The target, an isochorismatase-like domain-containing protein from Pentapetalae: MPLSQNTKAPENAINHRSTSTRQHETTAALPPTQSSAESATTMCQFSLPEYLRRFAFTRMSSYKKFETRKRNPDPNTAVLLVIDMENYFYSMARPILPSLNATIDLCRRASVPVIFTRHCHKSPADYGMLYEWWDGDLIMDGTPESQLIPELDRKGDDSVLEKNTYSAFRGTNLEEKLVNMGVKEVIVTGVMTNLCCETTARDAFVRGFRVFFSTDATATSSLELHEASLKNMAYGFAYLVDSERLREAFSKS

The starting design, a 67-residue minibinder: MKTYTAEEKAEILEILFEMAMERVSPDTPDWETFSIAMDVAEEYLGNGFSSDELEINYLLLELLREA

The predicted pose of the binder on its target:
């Protein structure tokens, strides 16, 4: 979880992240800027504005092209999961906060239950593989980083589920809670699209829940990771939804 | 919602990049780069992003990381 605003440049990792060690950091996505011999007089003839347009065209995509199945959630059997909207993730979460808060409000108006998750660690006994995978960069309970983002539309009596791994089902009572509530459908929102959100969505699917995966109320560290998750979710696990689709689904007419 | 052609997205991206480059430096940490991208996008596009605008914001972030 190296992109939190709490990780103010831990030493060496941040300034040497994946951005500059691969070919995509330079104009490499365009004609090879440094073709052989540096004698490649054909490279980089573009003005800065023209370069930016070419950059956009080579990387631009629409995740709506991944939607292969359309379905609206049923407000009588759905639950909204708001995954890990904690201060640790603020930088990547900020762009989706308005959409997510609007979704939360919509769900409350439609009497769709809302469950928030909070990812935190309390001792080495609960680290699992996350300690090794993230080089000890964990969200520790009791820290400001482990608190839900203040701008998140959480009420004081809203349900908050603590978890310590990617799936909100693993090691928690979530499945039992959902069954007891009569829930058949799970709407996944929050962060990170490709980690906690994706893992929870896959886990819900294999447990027999119908899954709806938000396209505009999930976020992660890059468009590439976000779209990879949306592609996989749409293929085998979930109906993609955006805020507009949810608004339509939860109108009483 | 607001949708844009590919050419419009590129034009918006150019404007946002110019705005953001006034605020970033070689020492800007990644979390601050996220914030700058969101700040300029919100200033230019307004509050509450469509799917196309979220995409533009991601692309701006990618450009800033490479700059």
């Amino acid at each position: 979880m190296p992109l939190s605003q709490n990780t103010k440049a831990p030493e060496n990792a941040i300034n040497h992240r994946s951005t500059s060690t691969r070919q995509h950091e330079t104009t490499a996505a365009l004609p090879p800027t440094q073709s052989s011999a540096e004698s490649a007089t054909t490279m980089c003839q573009f003005s800065l504005p023209e370069y930016l347009r070419r950059f956009a065209f080579t990387r631009m995509s629409s995740y709506k092209k991944f939607e292969t199945r359309k379905r609206n959630p049923d407000p009588n059997t759905a639950v909204l999961l708001v995954i890990d909207m904690e201060n640790y993730f603020y930088s990547m979460a900020r762009p989706i906060l308005p959409s997510l808060n609007a979704t939360i409000d919509l769900c409350r108006r439609a009497s769709v239950p809302v469950i928030f998750t909070r990812h935190c660690h309390k001792s080495p006994a609960d680290y699992g593989m996350l300690y090794e995978w993230w080089d000890g960069d964990l969200i520790m309970d009791g820290t400001p980083e482990s608190q839900l983002i203040p701008e998140l539309d959480r009420k004081g009596d809203d349900s908050v589920l603590e978890k310590n791994t990617y799936s909100a089902f693993r090691g928690t009572n979530l499945e039992e809670k959902l069954v007891n509530m009569g829930v058949k459908e799970v709407i996944v929102t929050g962060v990170m699209t490709n980690l906690c959100c994706e893992t929870t969505a896959r886990d819900a699917f294999v447990r027999g829940f119908r899954v709806f995966f938000s396209t505009d109320a999930t976020a992660t560290s890059s468009l590439e990771l976000h779209e990879a998750s949306l592609k996989n979710m749409a293929y085998g696990f979930a109906y993609l939804v955006d805020s507009e689709r949810l608004r339509e689904a939860f109108s009483k007419s | 919602m607001k949708t844009y052609t590919a050419e419009e997205k590129a034009e918006i991206l150019e404007i946002l990049f110019e705005m953001a480059m006034e605020r970033v430096s070689p020492d800007t940490p990644d979390w601050e780069t996220f914030s700058i991208a969101m700040d300029v996008a919100e200033e230019y596009l307004g509050n509450g992003f469509s799917s196309d605008e979220l995409e533009i914001n991601y692309l701006l972030l990618e450009l800033l990381r490479e700059a």

The site combined hydrophobic patches with exposed arginines. Binder helix 1 lay along the target stretch from P49 to M60, while helix 2 met target S91, M92, R94 and P95. Helix 3 reached from target P95 and I96, across S221 and L223, to L52, F55 and R59. All structures and outcomes described here were computed, and no binding was measured. Each round mutated the working design, meaning the best one so far.

Round 1 introduced E42D in helix 2, and predicted binding was much weaker. Binder E42 had formed a salt bridge with target R94, whereas the variant could not be placed reliably. Aspartate keeps the charge but is one methylene shorter, so reach may have mattered as well as charge. The starting sequence remained the working design.

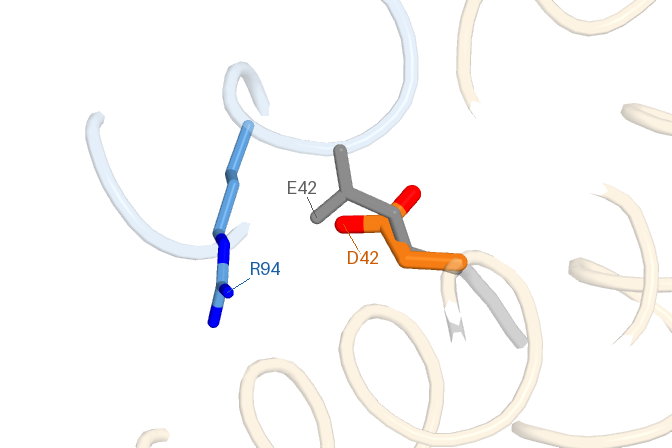
Binder mutation E42D beside target R94, with the old side chain in gray, the new one in orange and the target in blue. Here and below, any dashes link polar atoms that lie close in one sampled model; the description keeps to bonds found in a majority of the models.

In round 2, D30Y/E62Y was predicted to be very damaging. Binder D30, in helix 2, had touched target L3, while E62, in helix 3, had rested against target F55 and paired with R59. The variant's position was uncertain. Tyrosine cannot replace that salt bridge, but neither mutation was tested alone, so the blame could not be divided.

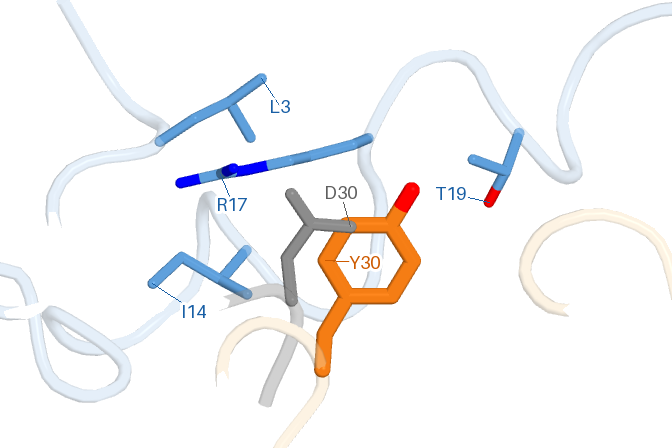
D30Y overlaid on the earlier pose, with target L3, I14, R17 and T19.

Round 3 tried L59W in helix 3, which ranked far lower. The leucine had nestled among target R59, M60 and L223, and with tryptophan no dependable binding mode emerged. A plausible reading is that the indole ring was too bulky for that space.

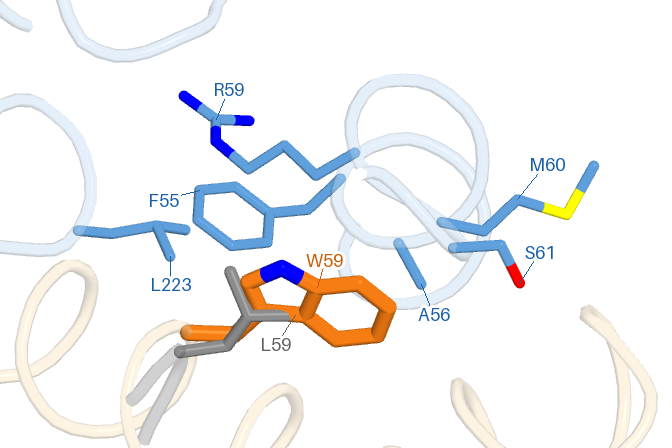
L59W among target F55, R59, M60 and L223.

F34I, the helix 2 mutation of round 4, was expected to reduce affinity sharply. The phenylalanine had contacted target L3, S91, M92 and S221; the modelled isoleucine complex was too uncertain to interpret. Isoleucine is also hydrophobic, but it is shorter and branches next to the backbone, so it may have failed to reach the same surface.

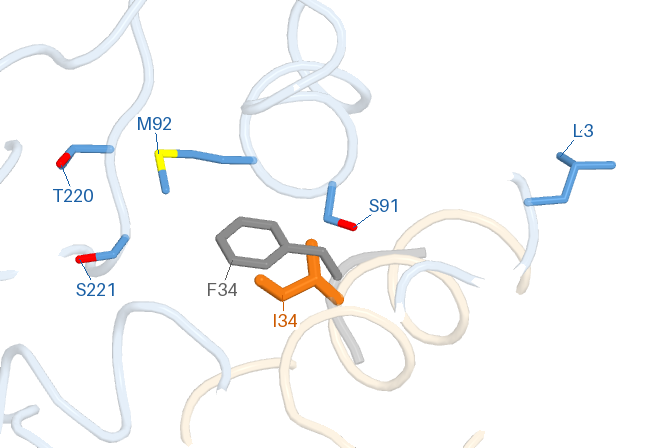
F34I with target L3, S91, M92 and S221.

Round 5 made L63F in helix 3 and gave much weaker predicted binding. Binder L63 had lain against target L52 and F55, and the variant found no convincing placement. This hydrophobic patch may have had too little room for a rigid aromatic ring.

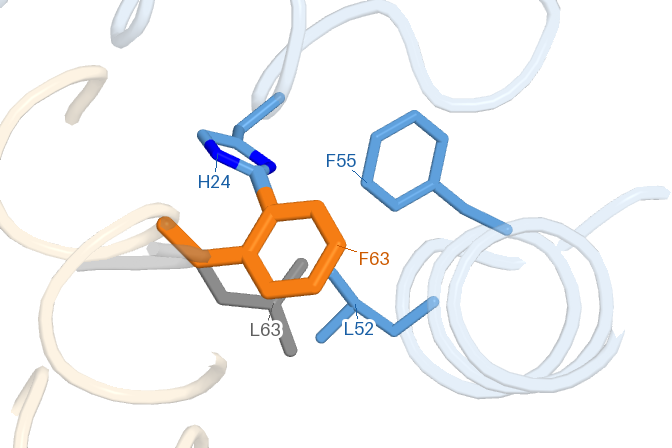
L63F near target H24, L52 and F55.

With E66L in round 6, the design ranked lower. Binder E66, near the end of helix 3, had made a salt bridge to target R59. The variant's pose was unclear, but leucine cannot pair with a charge, which probably contributed to the loss.

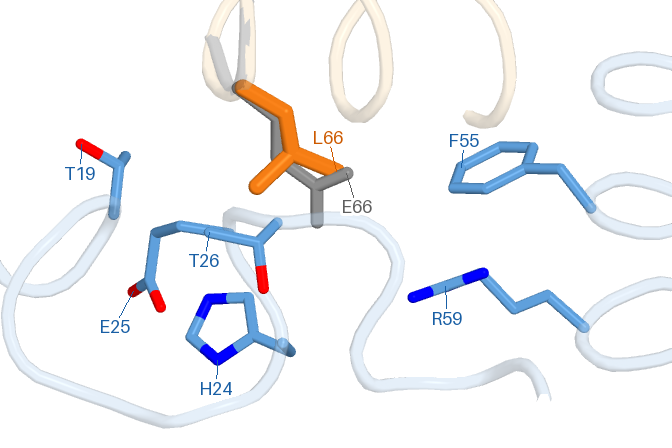
E66L superimposed on the earlier pose, with target H24, F55 and R59.

Round 7 brought L61T, also in helix 3, and it was expected to hurt. The leucine had only grazed target S221, and threonine made no lasting contact. The binder shifted, however. Its W31 lost a backbone hydrogen bond to target S91, and its E62 lost both the contact with target F55 and the salt bridge to R59. In exchange, binder E55 met target M60, and binder E62 hydrogen-bonded to the backbone of target L223. Threonine favors helices less than leucine does, which might explain how such a peripheral position affected its neighbors.

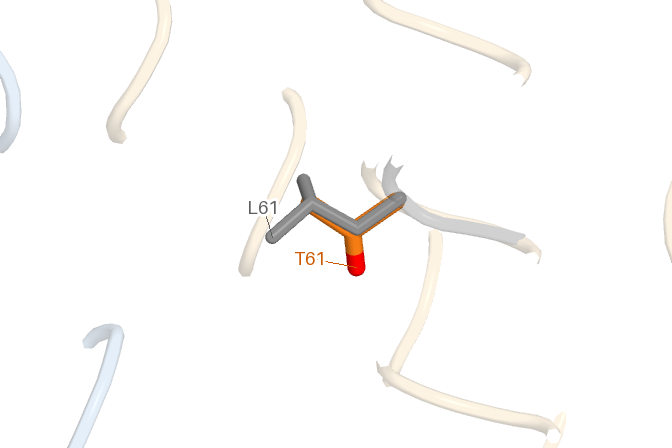
L61T with the old binder laid onto the new pose and no target residue near enough to draw.

In round 8, L63E was predicted to be highly damaging. It replaced the helix 3 leucine that had touched target L52 and F55, and no trustworthy complex resulted. Setting a carboxylate against those nonpolar side chains was probably costly. Together with L63F, this suggested that the position needed both hydrophobicity and a modest size.

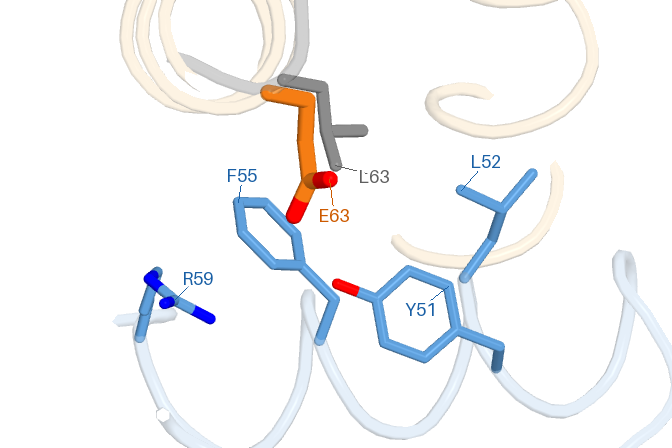
L63E overlaid on the earlier pose, with target Y51, L52, F55 and R59.

Predicted binding was weaker for E66D in round 9. Where the helix 3 glutamate had paired with target R59, aspartate held no consistent contact. The binder moved, bringing its E55 against target M60 and breaking the backbone hydrogen bond between its W31 and target S91. As at binder position 42, the shorter acid seemed to lack the necessary reach.

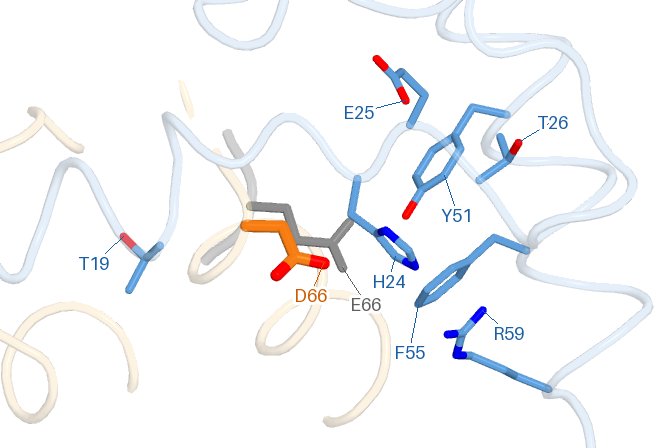
E66D near target H24, Y51, F55 and R59.

Round 10 combined W31S/E62W, and the pair ranked far lower. In helix 2, W31 had touched target Q5 and made a backbone hydrogen bond to S91; in helix 3, E62 had engaged target F55 and R59. The variant had no well-defined pose. Lost bulk at the first position, lost charge at the second, or both could have been responsible.

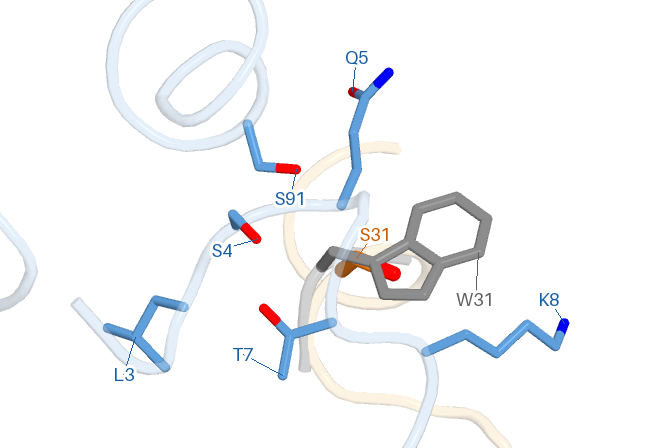
W31S placed on the earlier pose, with target Q5, T7, K8 and S91.

E66I, in round 11, was expected to reduce affinity greatly. It removed the charge that had paired with target R59 and left the binder's placement unresolved. The drop was larger than with leucine, perhaps because a β-branched side chain suited helix 3 less well, though no contacts were available to explain the difference.

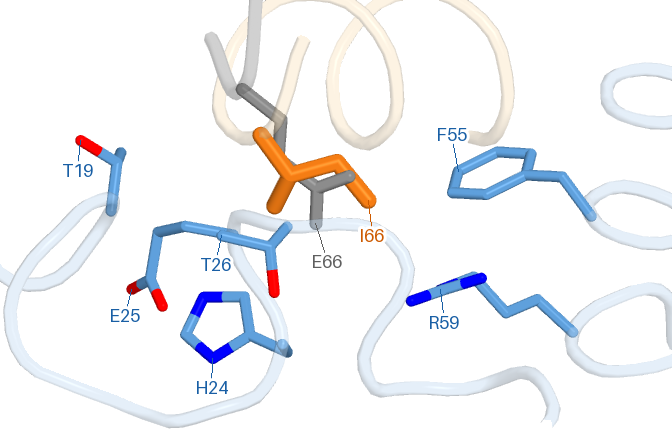
E66I overlaid on the earlier pose, with target H24, F55 and R59.

Round 12 tested S35V/E42I in helix 2, and predicted binding was far weaker. Binder S35 had only brushed target S91 and R94, while binder E42 had paired with that arginine. The new contacts could not be established. Nonpolar, β-branched residues probably suited this polar patch poorly, although their separate effects were unknown. The working design was still the starting sequence.

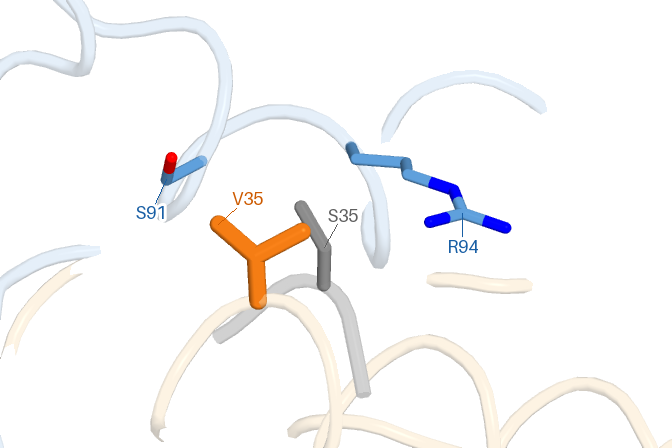
S35V superimposed on the earlier pose, beside target S91 and R94.

Round 13 tried F34M in helix 2, which was expected to enhance affinity. Methionine kept the contacts with target S91, M92 and S221 but gave up L3. As the pose adjusted, binder A6 reached target M60 and binder L13 reached target F55, while binder L59 parted from target M60. Unlike isoleucine, methionine is long and unbranched, and it may have followed this surface more easily than a rigid ring. The F34M variant became the working design.

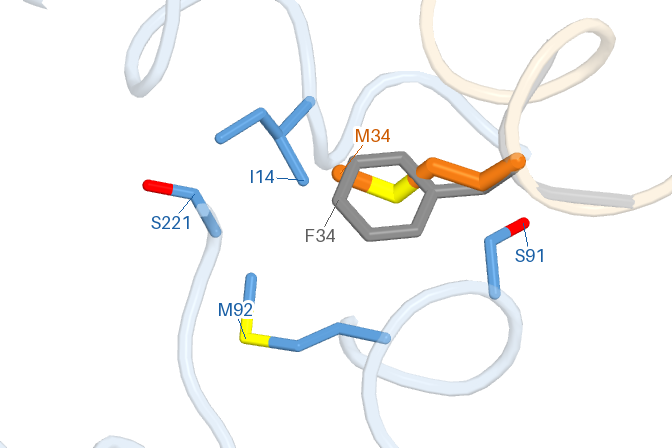
F34M with the old binder laid onto the new pose, near target I14, S91, M92 and S221.

On that background, round 14 added L59F/L61E in helix 3 and ranked much lower. Binder L59 had fitted against target F55, R59 and L223, while binder L61 had skimmed target S221. No reliable arrangement was found for the variant. Crowding by an aromatic ring would agree with the L59W result, but the new charge could also have contributed.

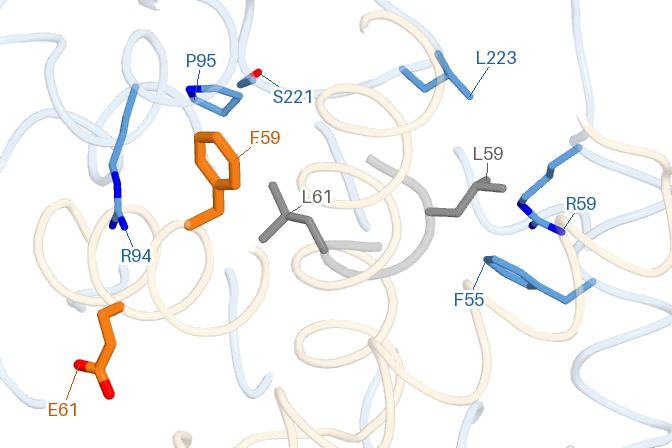
L59F/L61E overlaid on the earlier pose, with target F55, R59, S221 and L223.

In round 15, the helix 3 pair Y58R/E62D was predicted to be severely damaging. Binder Y58 had hydrogen-bonded to the backbone of target T220 and lain against S222, L223 and H226. Binder E62 had touched target F55 and paired with R59. How the variant would sit was uncertain. Arginine probably could not mimic the ring and its hydroxyl, and aspartate may have fallen short of its partner, but the two effects were not separated.

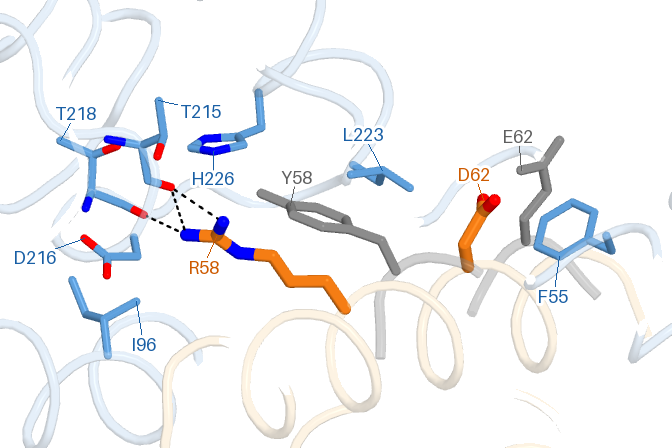
Y58R/E62D among target F55, I96, D216, L223 and H226.

A10V, in round 16, was predicted to be tolerated, ranking about level with the working design. Like alanine, valine at this helix 1 position touched target R53. The pose shifted, with binder E66 gaining a salt bridge to target R59 and binder L13 leaving target F55, changes that may have offset each other. The mutation was not carried forward.

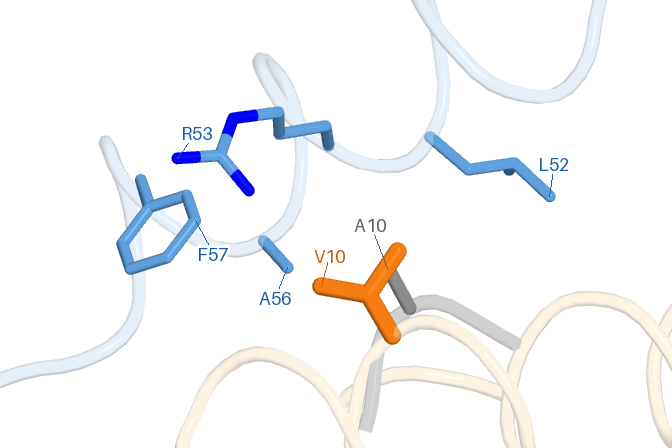
A10V beside target L52, R53, A56 and F57.

Round 17 combined M38S/E55R, which was predicted to be advantageous. In helix 2, methionine had touched target R94 and P95, and serine retained only R94. In helix 3, binder E55 had contacted target M60 and hydrogen-bonded to S61, but it sat close to another acid, target E227. Arginine formed a salt bridge with that acid, hydrogen-bonded to the backbone of target R59 and lay along target S61 and L223.

The binder also resettled. Its A10 met target L52, its S35 hydrogen-bonded to target S91, and its loop residue F49 reached target P95. Binder A6 and K9 left target M60, and binder L13 left target F55. Turning repulsion into attraction was a plausible source of the gain, although the smaller serine may also have let the binder settle differently, and neither mutation was isolated. Both entered the working design.

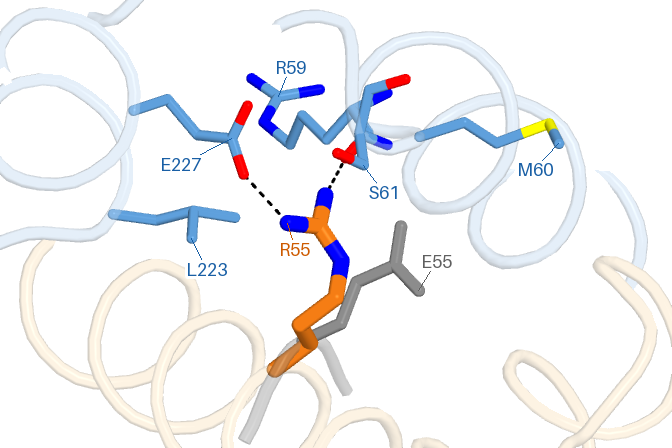
E55R with target R59, M60, S61, L223 and E227.

The best design overall carried F34M/M38S/E55R, ranked far higher than the start and had a confidently predicted interface. Its sequence was: MKTYTAEEKAEILEILFEMAMERVSPDTPDWETMSIASDVAEEYLGNGFSSDELRINYLLLELLREA

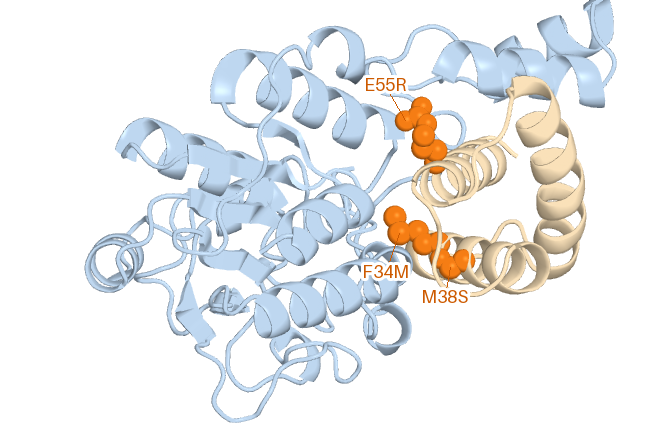
The whole final complex, with the target in pale blue, the binder in pale orange and the side chains of F34M/M38S/E55R as orange spheres.

Against this target, the predictions favored moderately sized hydrophobic residues on helix 3, with binder L59 against target F55, R59 and L223, and binder L63 against target L52 and F55. Binder L54, never mutated, covered target P95 and I96, while binder Y58 offered a ring to target H226 and a hydrogen bond to the T220 backbone. At binder position 34, flexible methionine was preferred beside target S91 and M92.

They also favored long side chains of complementary charge: binder E42, alongside D39, facing target R94, and binder E62 facing target R59. Binder R55 opposite target E227 was favored in combination with a small serine at position 38. Glutamate was the best residue tried at binder position 66, although its salt bridge was absent from the final interface. The predictions argued against shortening the binder's acids at 42 and 66, placing large aromatics at 59 or 63, putting an acid at 63, and introducing β-branched residues at 34, 61 or 66.